How do you cover a patch of protein where greasy side chains, which favor burial, sit among charged and polar ones, which are costly to take out of water? That is the problem at this largely helical site on type III pantothenate kinase from Sutterellaceae. Our candidate is a 63-residue minibinder. All the structures and binding effects here are computed predictions, not laboratory measurements.

Here is the target: MQALKRTYLIDIGNSALKWAEATTPQNTGVITYGDMVMLAEQVRDFYRHQRPELIYACTVAHSVIASTVQQVCERTRIELLGSQREFNGAFHVVNHYDDYTKLGPDRWYAALGAVSKHPDENLLIVQMGTALTADSIICRGEGEYEYLGGRIAPGPTMMFKSLQQGTARLHVPSGTYQTFPQNSSDGISTGITDCVRGFISGGLEAMGNEAKPKLVITGGAAHYYEKAFRQYFPDYLIEDNLVITGLSLRIRSENEE

And here is the starting binder: KFEGLTPEEKIELIKEFNANGPTLDQIKDAFELVQQVAEQGVDTEEYRRKTVEAVKDYLEATD

In silico complex, binder last:
Amino acid sequence: MQALKRTYLIDIGNSALKWAEATTPQNTGVITYGDMVMLAEQVRDFYRHQRPELIYACTVAHSVIASTVQQVCERTRIELLGSQREFNGAFHVVNHYDDYTKLGPDRWYAALGAVSKHPDENLLIVQMGTALTADSIICRGEGEYEYLGGRIAPGPTMMFKSLQQGTARLHVPSGTYQTFPQNSSDGISTGITDCVRGFISGGLEAMGNEAKPKLVITGGAAHYYEKAFRQYFPDYLIEDNLVITGLSLRIRSENEE
Amino acid sequence: KFEGLTPEEKIELIKEFNANGPTLDQIKDAFELVQQVAEQGVDTEEYRRKTVEAVKDYLEATD
């Protein structure tokens, strides 16, 4: 009875779910879903194969998605974790968001994960998911950090879809980045890449050159922009599973007390 | 797709689609309606729950 439970950490998004086993983080997966049936089918396969007893999850997804995951995992205890006013554990982070309960928990836990992986650094954490977010962490020394706030914009896929919905002439496939794009597909891809770059540049500039922030990029679209990012941000870092890492840090901090 | 319907009409379609042995397309439509009705402020938890059970039954039957 005191043997390790099958405990899982899950980040539930609007279009994808990431999971990892808490004690064996190499046991991990991604579920991408185009509709609710795909979601239910994929979560059922996870439930049958991994046999979770306890799930710690954070979610920014529509409530129907989160509730469906709970119902499919019908015998599993599920604990939903929100953003915190502060984190106390291996380090200390103060959350300066006006109402900390309104900060998306994916942004909070990604920030904790980023601090853990890149200690003693000022950080700009960019998540490239459904939304594009950039969150600022300042290191005050001796394990003390402050989450200062962050930016939100539509993610690349949302930008692309908005053009298709807004004009009939832009029902075109995704293109490639070009110095001088000469068709709609390349024009859209180039313009969206430029918007993403400008969003990141704005976040870095707000932190100031003297802060020397490390740029940490994560999310489903990050790999698509690697070439452009290396050109403009040669020292940027790509991290996977920052939210999962942050959830693990929180669970460990609560077990130490 | 369901754009001219009142929340009440959408709820009736959800109930109809979740009735005995729905097709996969009816299950997908039921989820869409649940989301639309929820966005209009109606408590949809019972309807969502029944729709997920329909998915589980459908998947079990096709295993």
């Amino acid at each position: 009875m005191q043997a390790l439970k099958r405990t899982y950490l899950i980040d539930i998004g609007n279009s994808a779910l990431k999971w990892a086993e808490a004690t064996t983080p190499q046991n991990t997966g991604v579920i991408t879903y185009g509709d609710m049936v795909m979601l239910a089918e994929q979560v059922r396969d996870f439930y049958r194969h991994q046999r979770p007893e306890l799930i710690y999850a954070c979610t920014v997804a529509h409530s129907v998605i989160a509730s469906t995951v709970q119902q499919v995992c019908e015998r599993t205890r599920i604990e939903l974790l929100g953003s915190q006013r502060e984190f106390n554990g291996a380090f200390h982070v103060v959350n300066h968001y006006d109402d900390y309960t309104k900060l998306g928990p994916d942004r909070w836990y990604a920030a904790l994960g980023a601090v853990s992986k890149h200690p003693d650094e000022n950080l700009l954490i960019v998540q490239m998911g459904t939304a594009l977010t950039a969150d600022s962490i300042i290191c005050r020394g001796e394990g003390e950090y402050e989450y200062l706030g962050g930016r939100i914009a539509p993610g690349p896929t949302m930008m692309f879809k908005s053009l298709q919905q807004g004009t009939a002439r832009l029902h075109v496939p995704s293109g490639t980045y070009q110095t001088f794009p000469q068709n709609s597909s390349d024009g859209i891809s180039t313009g969206i890449t430029d918007c993403v770059r400008g969003f990141i540049s704005g976040g870095l500039e707000a932190m100031g050159n003297e802060a020397k922030p490390k740029l940490v990029i994560t999310g489903g679209a990050a790999h698509y922009y690697e070439k452009a990012f290396r050109q403009y941000f040669p020292d940027y870092l790509i991290e996977d599973n920052l939210v999962i890492t942050g959830l693990s840090l929180r669970i460990r901090s609560e077990n130490e007390e | 797709k369901f754009e001219g319907l009142t929340p009440e009409e959408k709820i009736e379609l959800i109930k109809e689609f979740n009735a005995n042995g729905p097709t996969l397309d009816q299950i997908k439509d039921a989820f869409e309606l649940v989301q639309q009705v929820a966005e209009q402020g109606v408590d949809t938890e019972e309807y969502r729950r029944k729709t997920v059970e329909a998915v589980k039954d459908y998947l079990e039957a096709t295993d």

The binder engages through its second and third helices. On helix 2, Leu24, Lys28 and Phe31 gather around the target's Val37. Helix 3 runs from the target's Gln71 toward its Arg44. We judge each variant against the current lead, the best design so far, beginning with this one.

We first examine I27F with V34E, both on helix 2, and the predicted result is a loss of binding. In the lead, binder Ile27 only grazes target Val37, and binder Val34 has no steady partner. The variant cannot be placed reliably on the target, so we cannot tell whether the added bulk or the added charge is responsible.

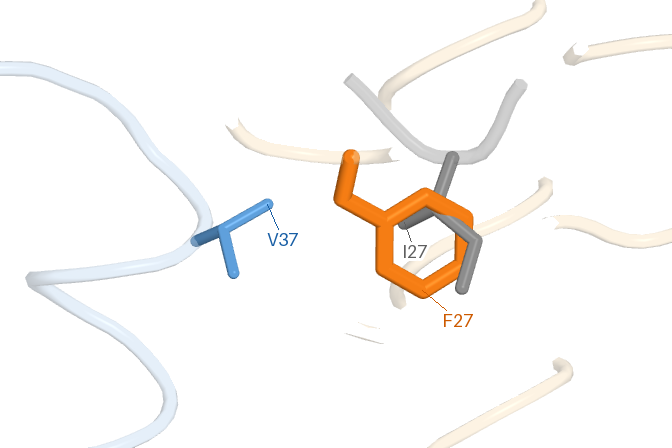
Here is I27F beside target Val37, with the old side chain gray, the new one orange and the target blue. Only one of the repeated predictions is pictured each time, with dashes for its possible hydrogen bonds; only those that persist from model to model count as bonds in the text.

The F31L substitution is predicted to hurt binding. The binder's Phe31 rests against target Met36 and Val37, and with leucine there is no dependable bound arrangement. Leucine is hydrophobic too, so the ring's size or flat shape probably matters.

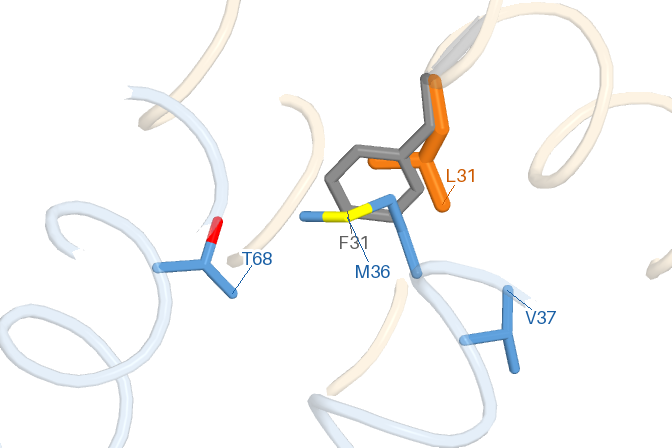
F31L is laid onto the earlier design's pose, with target Met36, Val37 and Thr68.

For K28N, the predicted outcome is a loss of affinity. Binder Lys28 does two jobs, forming a salt bridge with target Asp35 and lying against target Val37. Short, neutral asparagine seems ill suited to either, though its placement is uncertain.

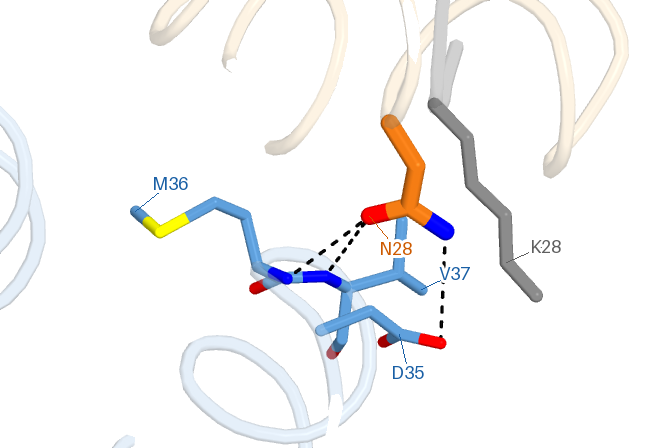
K28N appears with target Asp35, Met36 and Val37.

With K28Q on the binder, computed affinity decreases relative to the current lead. Glutamine reaches farther than asparagine, yet it also leaves the pose unresolved. Both amides lack lysine's charge, which suggests that the pairing with target Asp35 is valuable.

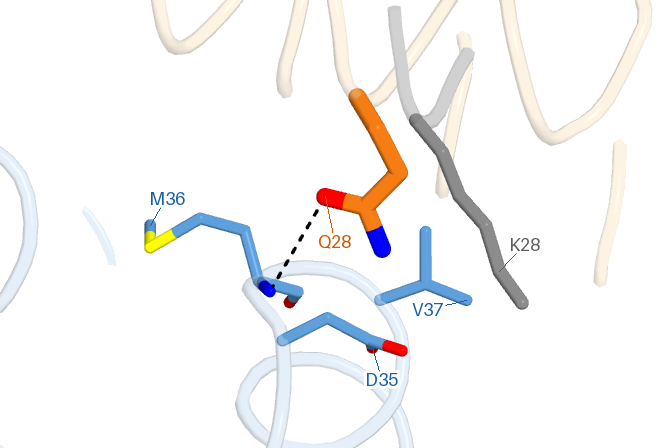
K28Q is shown with target Asp35, Met36 and Val37.

Carrying F31L and D63S, the design is probably a weaker binder than the current lead. It gives up both the ring against target Met36 and Val37 and the terminal aspartate that pairs with target Arg44 and Arg48. No trustworthy pose emerges, and F31L already hurts alone, so we learn little about the serine.

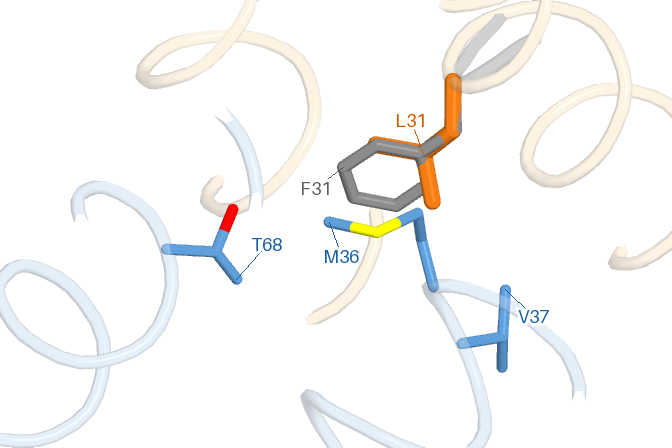
F31L from this pair is overlaid on the earlier pose, near target Met36, Val37 and Thr68.

On helix 3, L59M is expected to make the design bind worse. Binder Leu59 leans on target Glu41 and Arg44, whose charged tips sit on hydrocarbon stems. Branched leucine may fit there better than flexible methionine, but we have no reliable methionine contacts to compare.

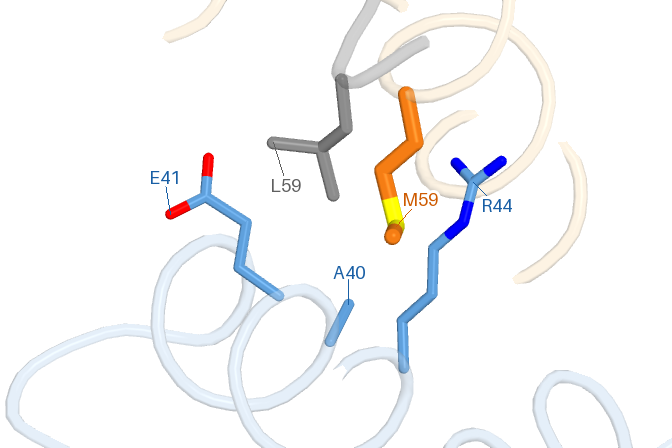
L59M is drawn with target Ala40, Glu41 and Arg44.

When we examine E60Y, the computed result is a loss relative to the current lead. Binder Glu60, on helix 3, only brushes target Arg44, and the tyrosine variant has no clear pose, so contacts explain little. Perhaps a negative charge near the target's arginines helps even at a distance.

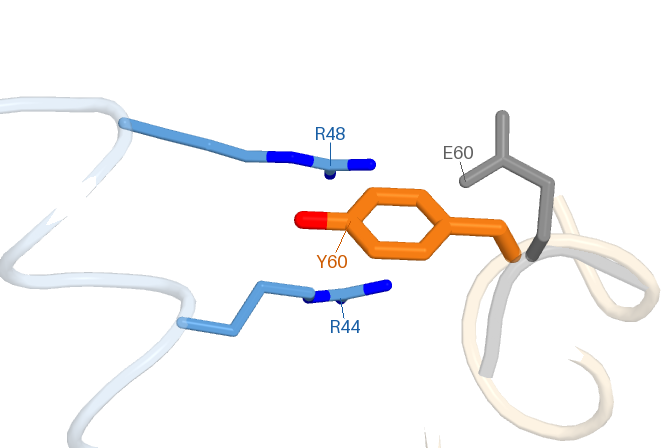
E60Y is superimposed on the earlier pose, beside target Arg44 and Arg48.

The D63S substitution alone hurts predicted binding. Serine at the binder's tail cannot replace aspartate's salt bridges to target Arg44 and Arg48, and the bound position becomes uncertain. We can now infer that this acid matters in its own right.

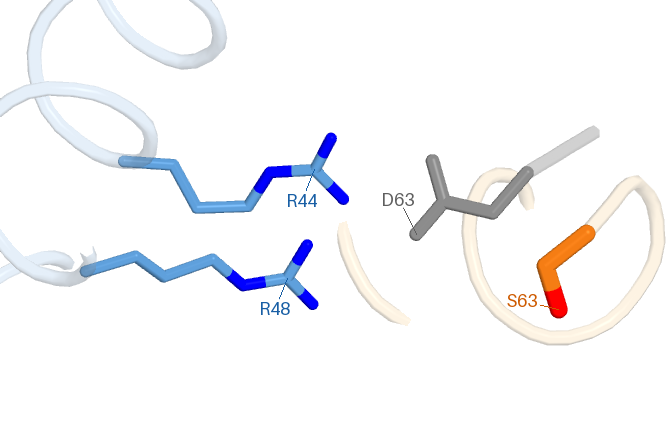
D63S is laid onto the earlier pose, with target Arg44 and Arg48.

For L59Q, the prediction is a loss of affinity. A polar amide replaces the leucine lying against target Glu41 and Arg44, and no convincing complex results. Since nonpolar methionine also loses, this position seems to care about shape. Our current lead is still the starting design.

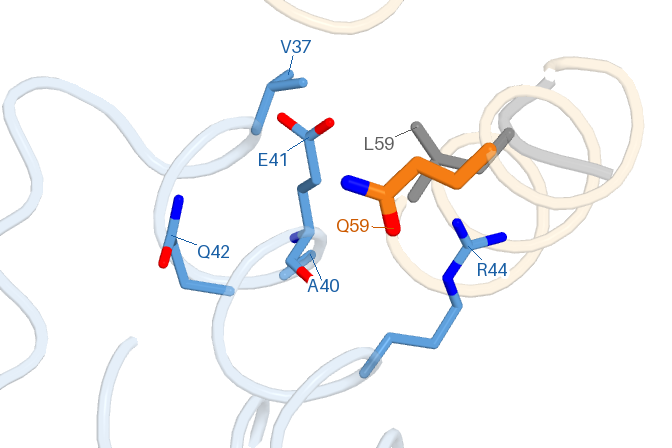
L59Q is overlaid on the earlier pose, among target Val37, Ala40, Glu41, Gln42 and Arg44.

With K56L on helix 3, predicted affinity increases greatly. The binder's Lys56 forms a salt bridge with target Glu74, whereas leucine settles against target Arg44 and Val72. Elsewhere, binder Glu60 gains a salt bridge to target Arg44, and binder Glu53 loses its hydrogen bond to target Gln71.

Why might giving up a salt bridge pay? An exposed ion pair competes with water and is often worth little. Leucine plausibly buries more nonpolar surface while removing a positive charge near the target's arginine. This variant becomes the current lead.

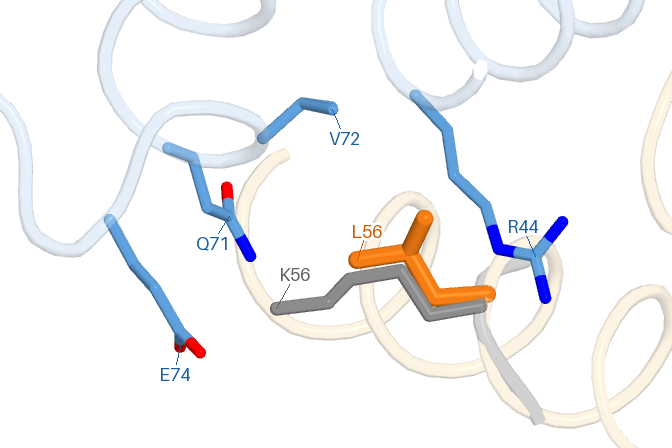
K56L appears with target Arg44, Gln71, Val72 and Glu74.

Carrying Q35M and E45N, the design is predicted to be a stronger binder than the current lead. On helix 2, binder Gln35 hardly reaches target His62, but methionine nestles among target Met36, His62, Val64 and Ile65. On helix 3, binder Glu45 skims target Ser67, while asparagine has no lasting contact. The added hydrophobic packing is a tempting explanation, but neither substitution is tested alone. We carry both forward.

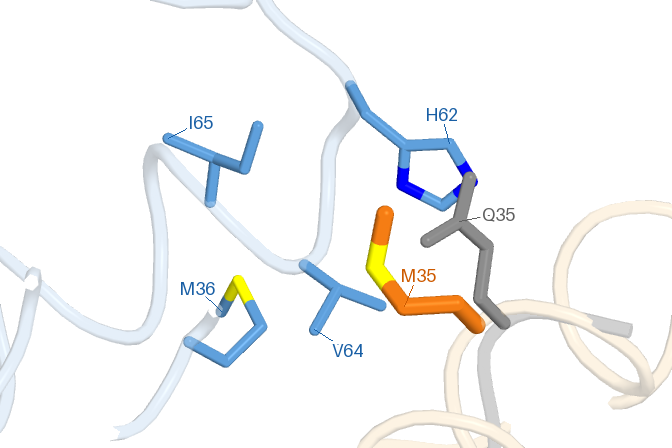
Q35M is shown among target Met36, His62, Val64 and Ile65.

On helix 3, R48H leaves modelled binding about the same. The binder's Arg48 lies against target Val64 and Ser67 and hydrogen-bonds to Gln71. Histidine touches target Ser67 and Thr68, and hydrogen-bonds to Thr68 and the Val64 backbone. That looks like an even trade, and the current lead keeps its arginine.

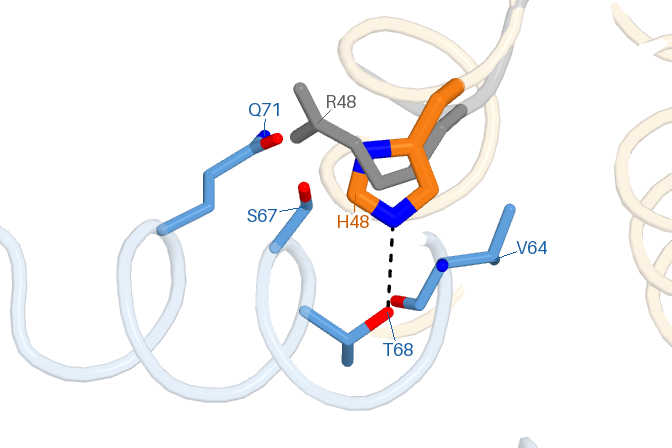
R48H is drawn with target Val64, Ser67, Thr68 and Gln71.

We examine L56S together with L59K, and the predicted result is a large loss. Binder Leu56 and Leu59 both press against target Arg44, and Leu59 also against Glu41. Serine keeps only a glancing contact with that arginine, and lysine scarcely meets the glutamate despite their opposite charges. Salt bridges also disappear between binder Glu60 and target Arg48, and between binder Asp63 and target Arg44.

New packing by binder Ile27, Lys28 and Arg48, on target Val37, Asp35 and Thr68 respectively, does not compensate. The leucines may hold the neighboring acids in register, though we cannot divide the blame between the substitutions. We keep both leucines.

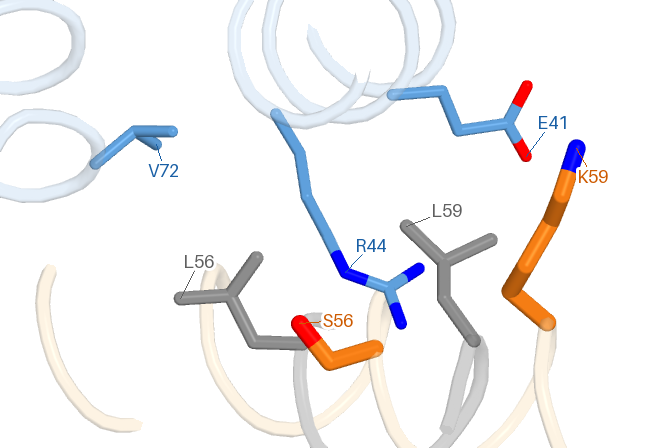
L56S and L59K appear with target Glu41, Arg44 and Val72.

The E39D substitution on helix 2 helps predicted binding. Binder Glu39 simply rests against target His62, while aspartate makes a hydrogen bond to it. The charge is unchanged, so the shorter side chain probably positions the carboxylate better. Aspartate joins the current lead.

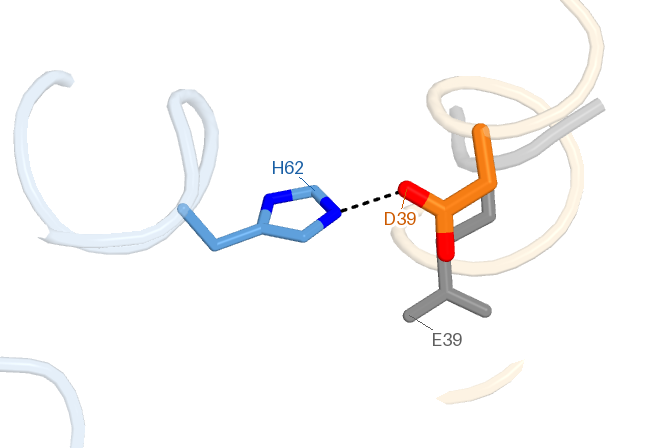
E39D is shown beside target His62.

For N18V with V37L, the predicted outcome is a gain of affinity. Neither binder position, 18 on helix 1 or 37 on helix 2, has steady contact with the target before or after. Binder Met35 actually loses its packing against target Ile65, as does binder Arg48 against target Val64. The contacts do not explain this gain, although an effect on the binder's own fold is possible. We keep both substitutions.

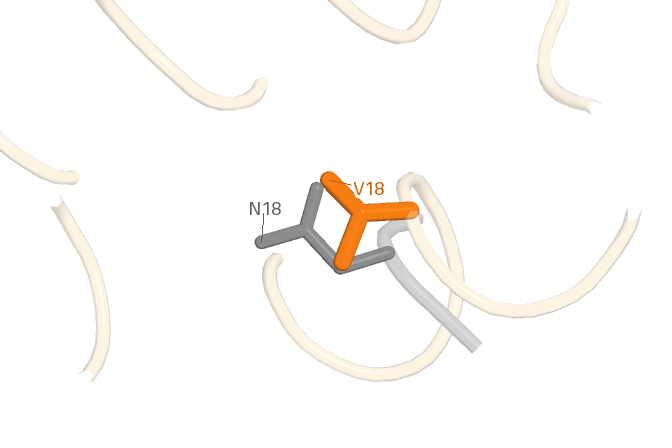
N18V is shown with no target residue close enough to draw.

That gives us the best design overall, carrying N18V, Q35M, V37L, E39D, E45N and K56L. It is predicted to bind far better than the start, and its interface is modelled with confidence.

Here is its sequence: KFEGLTPEEKIELIKEFVANGPTLDQIKDAFELVMQLADQGVDTNEYRRKTVEAVLDYLEATD

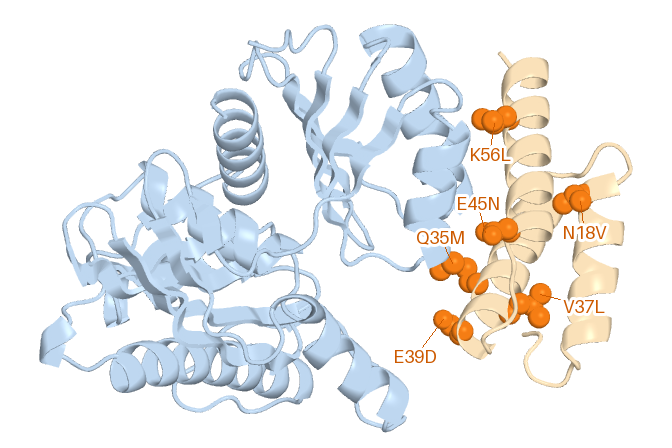
In the whole final complex, the target is pale blue and the binder pale orange, with side chains that differ from the start as orange spheres.

So what does this target want? Along binder helix 3, the predictions favor leucines at 56 and 59 against target Arg44, followed by acids at 60 and 63 to pair with target Arg44 and Arg48. Binder Arg49, Val52 and Val55 also line the interface, though they are untested, and binder position 48 accepts either arginine or histidine as a hydrogen-bonding partner.

On helix 2, the predictions favor a positive lysine at 28 for target Asp35, an aromatic ring at 31 for target Met36, and a short acid at 39 for target His62. Binder Met35, favored in company with Asn45, covers target His62 and Val64, while binder Leu24 and Val34 add nonpolar contact. Away from the interface, binder Val18 and Leu37 are favored as a pair.

The predictions argue against neutralizing binder positions 28, 60 or 63, shrinking the ring at 31 to leucine, replacing Leu59 even with methionine, returning to lysine at 56, or combining I27F with V34E. Around this target's Arg44, they favor treating the charged residue as two surfaces, with hydrocarbon against its stem and an opposite charge at its tip.